The feature that stands out on this target, a transcriptional regulator whose sequence here may be one domain of a longer protein, is a lone arginine beside a patch of small, mostly uncharged residues. The binder is a nanobody that covers this patch with its CDR loops. Every structure and every binding outcome below is computed from modelled complexes; none is measured.

Target sequence: MIEKASDATARSRWAPAPDQLPGDLTELTGPTQGTVVLPLHLAWSGLRAFDLGDEKLLLGMYRIVLLNGRREDYTCYLDAAQLIAHWPILRKMLGRGVRTVWEDRFAQLQPAAAA
Starting nanobody: QVQLQESGGGLVMTGGSLRLSCAVSGRTSSIILVAWFRQAPGKEREFVSGMLWGDDTTYSADSVKDRFTISRDKTKNTVYLQMNSLKPEDTAVYYCAAAANRYYGVIDSSGSYDYWGQGTQVTVSS

Here is the predicted structure of the unmutated complex.
């Protein structure tokens, strides 16, 4: 009878519904190099083209997709290894709601992985 | 099931202009990207300019972005490349390419494109 703490409040303001996340991070098979141009539903203002060879642009694109995207956007634009490798920086850019939903779902994104 | 036919190539003087056309036919509803690439003798095929099919977003290589403009006519399913201020180094075979059945915009990678035209020669003379 152990009830997992529900984060319904965080989910209601800033985060996607849990069923929008991929079932496993291996579903994230997006590009790791080249220039990505995001569609309007993800990036309707500001910068829309991202050279993934530039770490700052890669992080910017990842933030936009994580904040504005849905399941299909995650699987098409994010790469699992890149997400895991950059998560320590990305988690500071996302706000608590989005960060918590992803970290609660995927052990690979939790801080204890270094041990 | 997508066919691409380029036209409009030819000989032009340095500083001149030329407009390439790419007629797109077949299962055009599956297209997500269209782009122009070029290949000069002895060189690798390189990205010139491309666009998202659905929302008119364009992107051009730095070497041409001030001189070349990609556009489309939705009523004719035709993509254009307007080339201004042409230079001898623009001499190449120009190819139209389309990506279909993919949901991401790696616009400047030739590997993203499933369908290719036969090419049209552009020659810029001094």
């Amino acid at each position: 009878m152990i009830e997992k703490a529900s984060d319904a409040t965080a989910r209601s303001r800033w985060a996607p519904a849990p069923d929008q996340l991929p079932g496993d991070l291996t579903e994230l098979t997006g590009p790791t190099q080249g220039t990505v141009v995001l569609p309007l539903h993800l990036a309707w203002s500001g910068l829309r083209a991202f050279d993934l060879g530039d770490e700052k642009l890669l992080l910017g694109m990842y933030r936009i997709v994580l904040l504005n995207g849905r399941r299909e956007d995650y699987t098409c634009y994010l790469d699992a290894a890149q997400l895991i490798a950059h998560w320590p920086i990305l988690r500071k850019m996302l706000g608590r709601g989005v960060r918590t939903v992803w970290e609660d779902r995927f052990a690979q994104l939790q801080p204890a992985a270094a041990a | 099931q997508v066919q691409l036919q380029e036209s409009g190539g030819g000989l032009v003087m340095t500083g001149g202009s030329l407009r390439l056309s790419c007629a797109v036919s077949g299962r055009t509803s599956s297209i997500i990207l269209v782009a122009w690439f070029r290949q000069a003798p002895g060189k690798e095929r390189e990205f010139v300019s491309g666009m998202l099919w659905g929302d008119d977003t364009t992107y051009s290589a730095d070497s041409v972005k001030d001189r070349f403009t990609i556009s489309r006519d939705k009523t004719k399913n035709t993509v254009y490349l307007q080339m201004n201020s042409l230079k001898p180094e623009d001499t190449a075979v120009y190819y139209c390419a389309a990506a279909a059945n993919r949901y991401y915009g790696v616009i400047d990678s030739s590997g993203s494109y499933d369908y290719w035209g036969q090419g049209t020669q552009v020659t810029v003379s001094s």

Numbering runs sequentially along each chain and is not an antibody scheme. The arginine is the target's Arg48. Near it lie the target's strand residues Thr35, Val37 and Ala49, the loop residues Gly30, Pro31, Gly34 and Leu40, and a helix edge at Thr75, Cys76 and Tyr77.

In the starting design, CDR2 of the binder handles the arginine: Asp55 forms a salt bridge with Arg48 and Thr57 hydrogen-bonds to it, while Leu52 rests on Val37 and Tyr59 covers Thr35 and Ala49. In CDR3, Ile107 pairs backbone to backbone with Thr35 and leans on Val37, Asp108 hydrogen-bonds to Thr35, Val106 touches Pro31 and Gly34, and Tyr103 sits against Cys76.

The first variant is G54D/T57S/Y103R, with two swaps in CDR2 and one in CDR3. Predicted binding is improved, and all three swaps are carried forward. Gly54 makes no steady contact; Asp54 reaches Leu40 and adds a salt bridge with Arg48. Ser57 loses the contacts Thr57 makes with Val37 and Arg48. At 103, tyrosine's packing on Cys76 gives way to a hydrogen bond from the arginine's backbone to Tyr77. A second acid facing Arg48 is a plausible source of the gain, but the swaps are not separated.

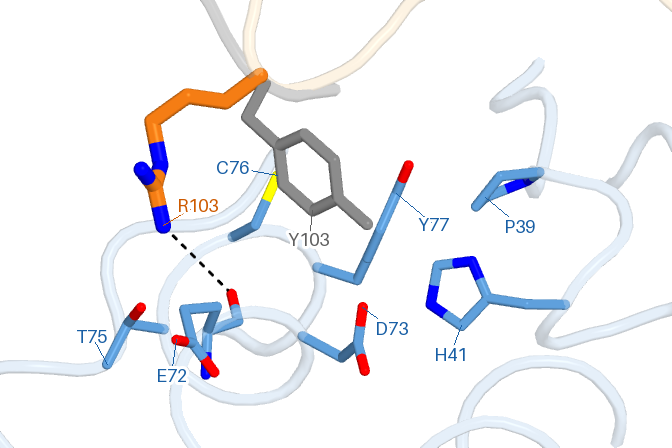
Y103R beside the target's Cys76 and Tyr77, with the old side chain in gray, the new one in orange and target residues in blue. Here and below, any dashes link polar atoms that lie close in one sampled model; a bond that most other predictions lack is treated as absent in the text.

R102M changes the CDR3 residue just before Arg103. Predicted affinity falls, so the best design so far keeps Arg102. Neither arginine nor methionine makes a steady contact with the target here, and the contacts do not explain the drop. The swap removes a positive charge, which may matter indirectly.

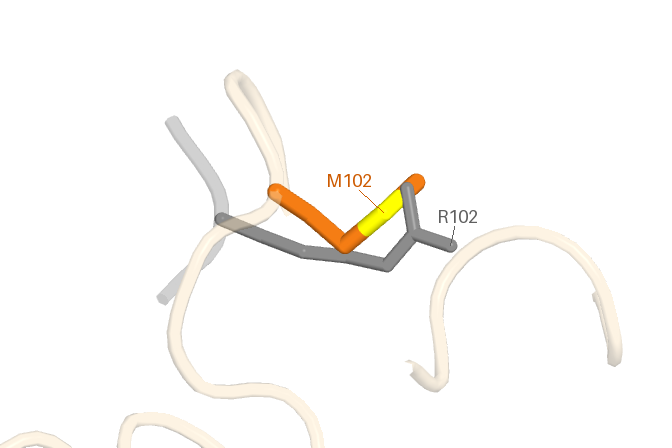
R102M in CDR3, with no target residue close enough to be drawn.

L52A/D54P/R103L alters two CDR2 positions and one in CDR3. This variant is strongly disfavored by the calculation and is dropped. Before the swaps, Leu52 packs on Val37 and Arg48, Asp54 holds Arg48 and touches Leu40, and the backbone of Arg103 bonds to Tyr77. The model does not place the variant reliably, so its new contacts cannot be read. Losing a large greasy side chain and two charged ones together probably hurts, though the share of each is unknown.

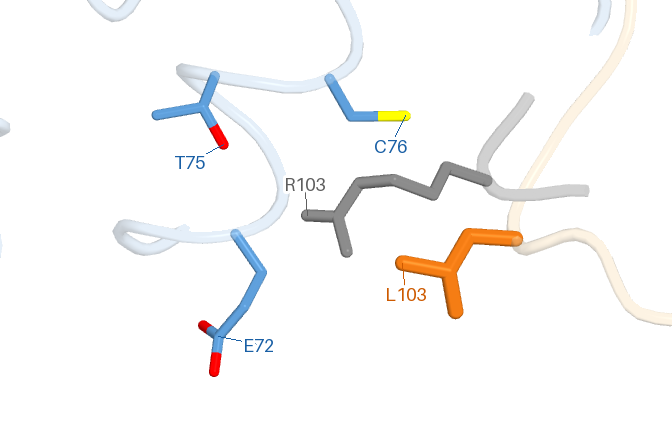
R103L near the target's Glu72, Thr75 and Cys76, with the variant laid onto the earlier design's pose.

I107V trims one carbon from the CDR3 residue that sits over the strand. Predicted affinity is lower, and Ile107 stays. Valine keeps the backbone pairing with Thr35 and the packing on it, but loses touch with Val37. Leu33 of CDR1 also lets go of Val37, while Asp108 picks up Gly34. The likely reason is size: valine is the same kind of side chain, but it fills less space against the target.

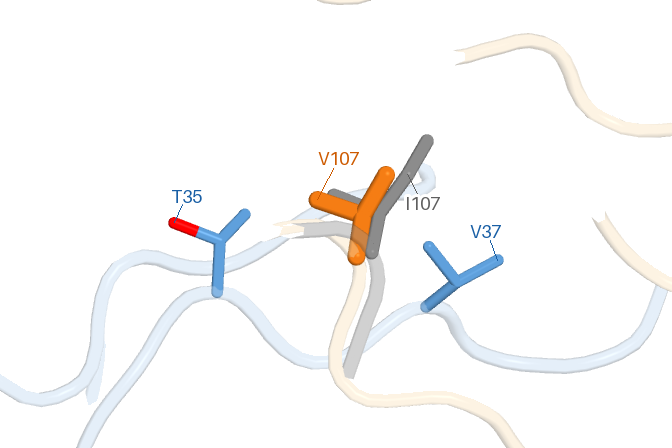
I107V over the target's Thr35 and Val37.

L33V/D55S/V106L touches all three CDRs, with one swap in each. It is predicted to diminish binding by a wide margin, and none of it is kept. In the best design so far, Leu33 packs on Val37, Asp55 forms a salt bridge with Arg48, and Val106 nestles among Pro31, Gly34 and Thr35. No dependable pose emerges for the variant. Serine cannot supply the charge that aspartate offers Arg48, which may be part of the loss, but the other two swaps could contribute as well.

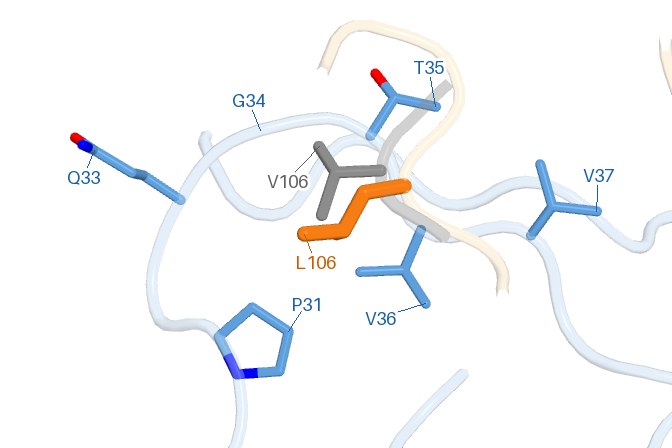
V106L near the target's Pro31, Gly34 and Thr35.

L52I exchanges one CDR2 side chain for another of equal size and different shape. Predicted affinity rises, and Ile52 joins the best design so far. Both residues pack on Val37 and Arg48, and the only change listed elsewhere is that Val106 loses Pro31. The contacts therefore do not account for the gain; a better fit of the branched side chain is possible but not shown.

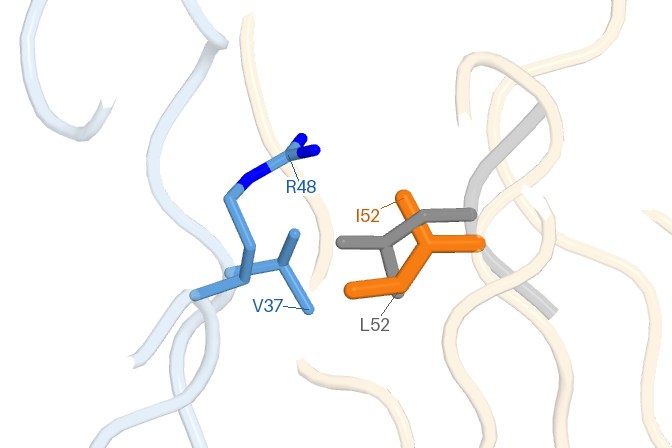
L52I against the target's Val37 and Arg48.

I107V, now on the background with Ile52, is predicted to diminish binding severely, and isoleucine remains. This time valine keeps everything its predecessor has: the backbone pairing with Thr35 and the packing on Thr35 and Val37. The visible losses are in CDR2, where Ile52 no longer packs on Arg48 and Asp54 no longer touches Leu40. A smaller side chain again offers less to fill the site, although the contacts at 107 itself do not show it.

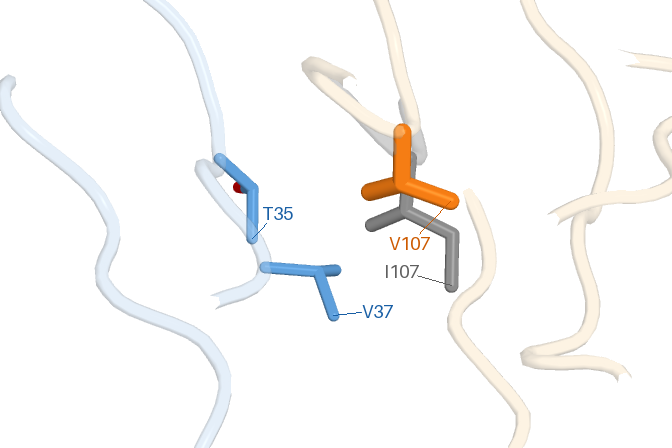
I107V on the Ile52 background, beside the target's Thr35 and Val37.

S57G/Y59A reduces two CDR2 side chains. The calculation disfavors it heavily, and both original residues stay. Ser57 has no steady contact to lose, and Gly57 only grazes Val37 and Arg48. Tyr59 packs on Ala49, whereas Ala59 makes just a passing contact with Thr35. Asp54 also loses its salt bridge with Arg48 and its packing on Leu40, and Ile52 comes off Arg48, while Val106 regains Pro31. Removing the broad aromatic ring is a reasonable suspect, but the pair is tested only together.

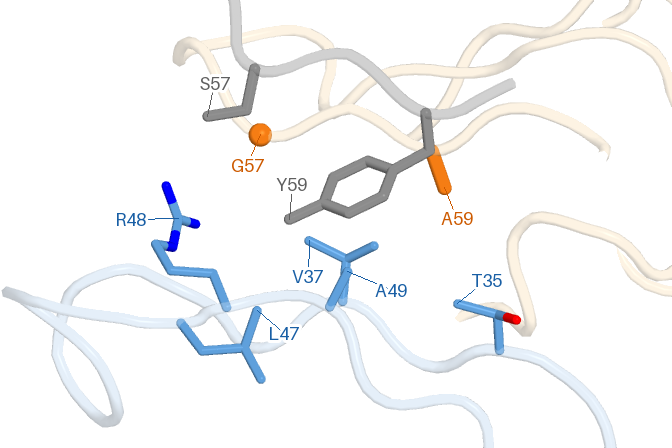
Y59A and S57G near the target's Val37, Arg48 and Ala49.

L33I/G105A makes one swap in CDR1 and one in CDR3. Predicted binding is improved, and both are carried forward. Ile33 touches Val37 more lightly than Leu33 does, and Ala105 preserves the backbone pairing that Gly105 has with Val37. Nearby, Arg103 trades its backbone bond to Tyr77 for one from its side chain to the backbone of Thr75. Nothing at the swapped positions clearly explains the gain, and neither swap can claim it alone.

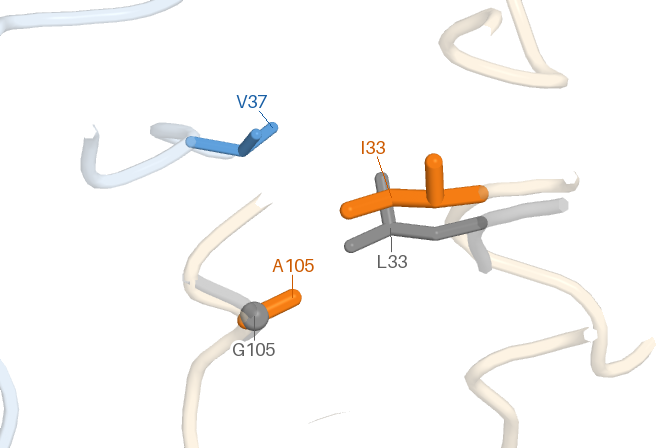
G105A and L33I around the target's Val37.

I107V on this newer background again lowers predicted affinity, and Ile107 is retained. Valine still pairs with the backbone of Thr35 and packs on that residue. Around it, Asp108 loses its packing on Thr35 and its bond to that side chain, and Arg103 shifts from Thr75 to the backbone of Glu72, with its own backbone bonding to Tyr77. The smaller side chain probably supports the site less well.

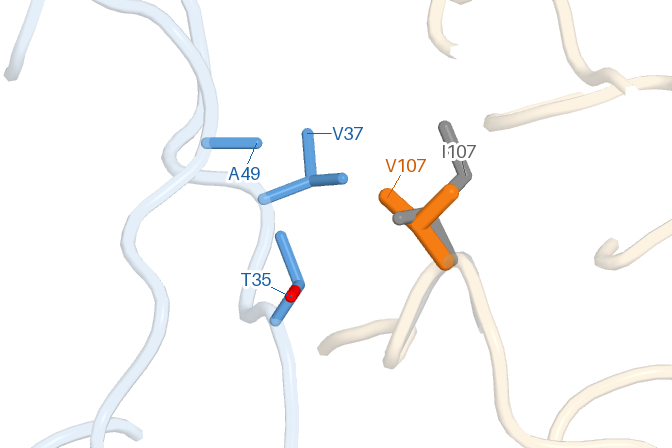
I107V on the Ile33 and Ala105 background, near the target's Thr35, Val37 and Ala49.

R102M on the same background cuts predicted affinity sharply, and Arg102 stays. As before, neither side chain has a steady contact with the target. The cause does not appear in the contacts; a role for the charge within the binder is only a guess.

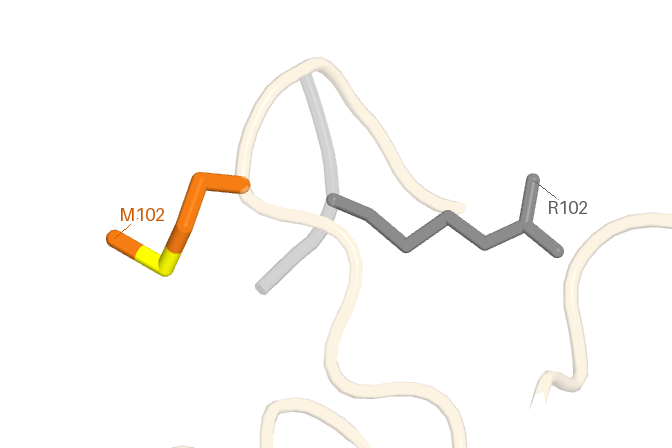
R102M on the newer background, with no target residue close enough to be drawn.

A99L enlarges a residue at the base of CDR3, away from the target. The swap is favored by the calculation, and Leu99 enters the best design so far. Neither alanine nor leucine touches the target steadily, though Tyr104 gains packing on Gly30. Any benefit is presumably indirect, perhaps through how the larger greasy side chain sits within the nanobody.

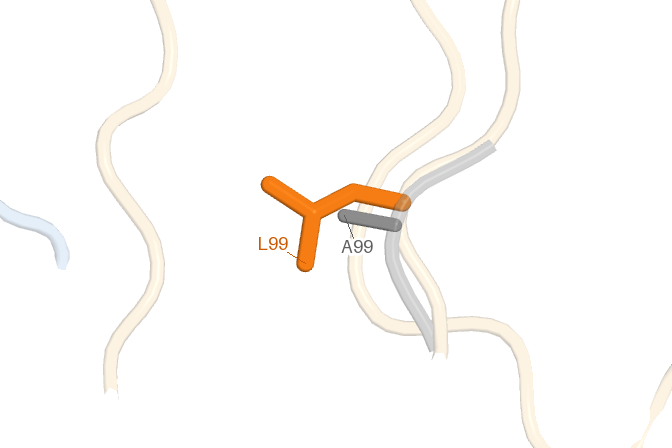
A99L in CDR3, with no target residue close enough to be drawn.

D108R reverses the charge at a CDR3 position bonded to the target. Predicted affinity falls steeply, and Asp108 is kept. Aspartate hydrogen-bonds to both the backbone and the side chain of Thr35 and packs on it. The arginine variant has no trustworthy pose. A longer side chain of opposite charge is likely a poor replacement in this spot.

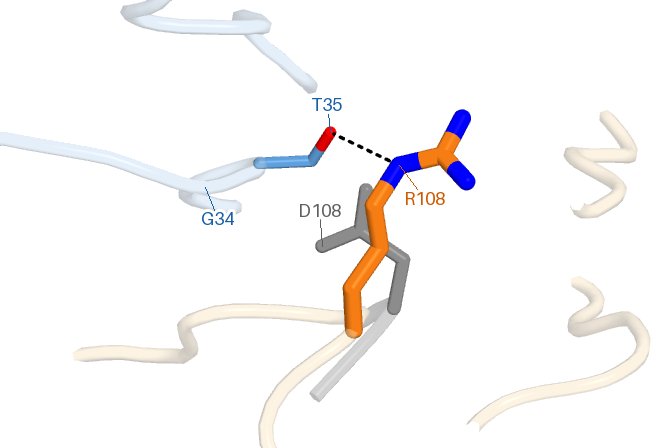
D108R beside the target's Gly34 and Thr35.

D54S/D55N/R103Y removes two acids from CDR2 and a base from CDR3. It is predicted to diminish binding greatly, and the variant is set aside. Asp54 and Asp55 both form salt bridges with Arg48, and Arg103 bonds to the backbone of Thr75 while packing on Cys76. The variant's own contacts cannot be read with confidence. Serine and asparagine are polar but uncharged, so losing both partners of Arg48 plausibly weakens binding, with the effect of Tyr103 unresolved.

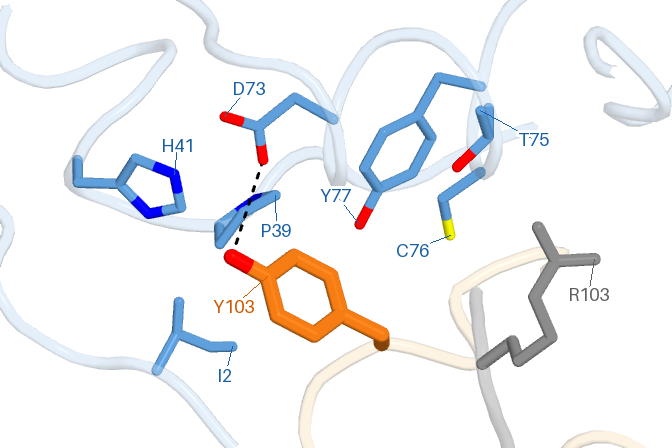
R103Y near the target's Thr75, Cys76 and Tyr77.

R103K keeps a positive charge at the tip of CDR3 on a different side chain. Predicted binding is unchanged, and the best design so far keeps its arginine. Lysine stays packed on Cys76 and exchanges the bond to the backbone of Thr75 for one to Thr29. Both side chains are long and charged, which may be why the site tolerates either.

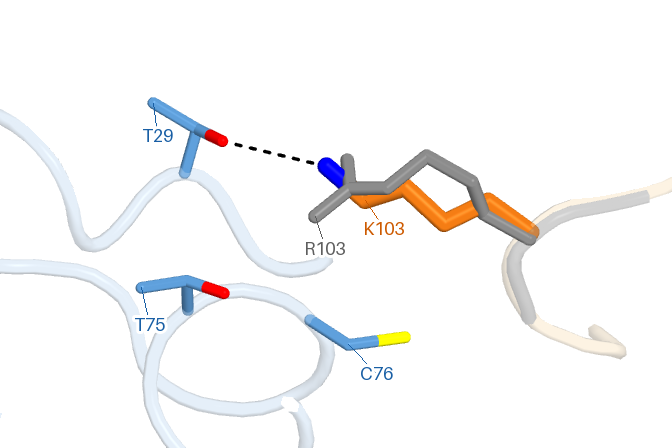
R103K among the target's Thr29, Thr75 and Cys76.

R103H/Y104W/D108N spreads three swaps along CDR3. Predicted affinity is far lower, and none is adopted. His103 merely grazes Cys76 and loses the bond to Thr75. Trp104 still packs on Gly30 and Pro31 but gives up Cys76 and Tyr77, which Tyr104 also covers. Asn108 keeps both hydrogen bonds to Thr35 but not the packing. Weaker cover of the helix edge fits the result, though the blame cannot be divided.

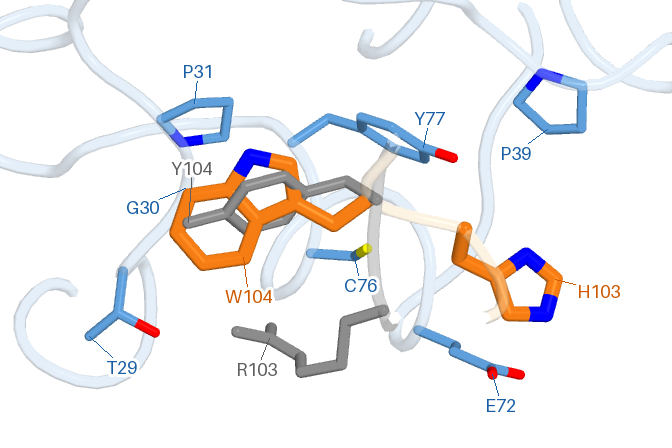
Y104W and R103H near the target's Gly30, Pro31, Cys76 and Tyr77.

D55W/R103F puts an aromatic residue in place of a charged one in both CDR2 and CDR3. The calculation disfavors it strongly, and both charged residues remain. Asp55 pairs with Arg48, and Arg103 holds Thr75 and Cys76; the variant's pose is too uncertain to show what replaces them. Tryptophan cannot offer Arg48 a negative charge, a likely cost, but the Phe103 swap is not tested separately.

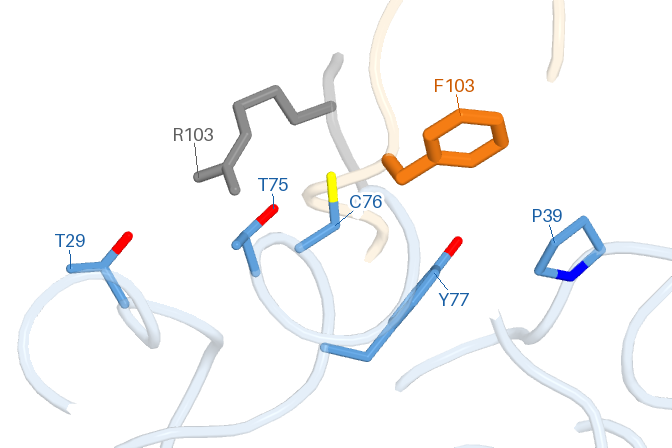
R103F near the target's Thr75, Cys76 and Tyr77.

The overall best is therefore the design that gains A99L, and it carries L33I, L52I, G54D, T57S, A99L, Y103R and G105A relative to the start. Its predicted affinity is far higher than the starting design's.

Best design: QVQLQESGGGLVMTGGSLRLSCAVSGRTSSIIIVAWFRQAPGKEREFVSGMIWDDDSTYSADSVKDRFTISRDKTKNTVYLQMNSLKPEDTAVYYCAALANRRYAVIDSSGSYDYWGQGTQVTVSS

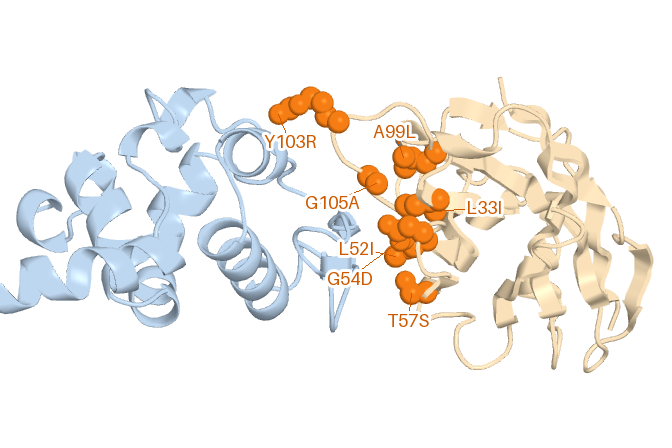
The whole complex, with the target in pale blue, the binder in pale orange and the side chains that differ from the start as orange spheres.

What the predictions favor on this target is negative charge facing Arg48, supplied by Asp54 and Asp55 in CDR2. Every variant that removes either acid is predicted to do much worse, though always alongside other swaps. Beside them, position 52 wants a branched greasy side chain, with isoleucine preferred to leucine in a direct test, and Tyr59 is worth keeping for its cover of Thr35 and Ala49.

In CDR3, Ile107 is the firmest lesson: valine is predicted to be worse on every background tried, even where its own contacts survive. Asp108 suits Thr35, and arginine there is strongly disfavored on its own; asparagine keeps the hydrogen bonds but is tried only in company. Position 103 accepts arginine or lysine, while leucine, tyrosine, histidine and phenylalanine appear only in combinations that fail in the calculation. Tyr104 is best left alone, since it spans Gly30, Pro31, Cys76 and Tyr77, and Val106 fits its small pocket, though neither is tested singly.

Two positions matter without touching the target: Arg102 should stay, and Leu99 is favored over alanine, for reasons the contacts do not reveal. Ile33 and Ala105 are acceptable together, with their separate effects unknown. The main things to avoid are shaving down the greasy residues over Val37, neutralizing the acids near Arg48, and assuming that a residue without a target contact is free to change.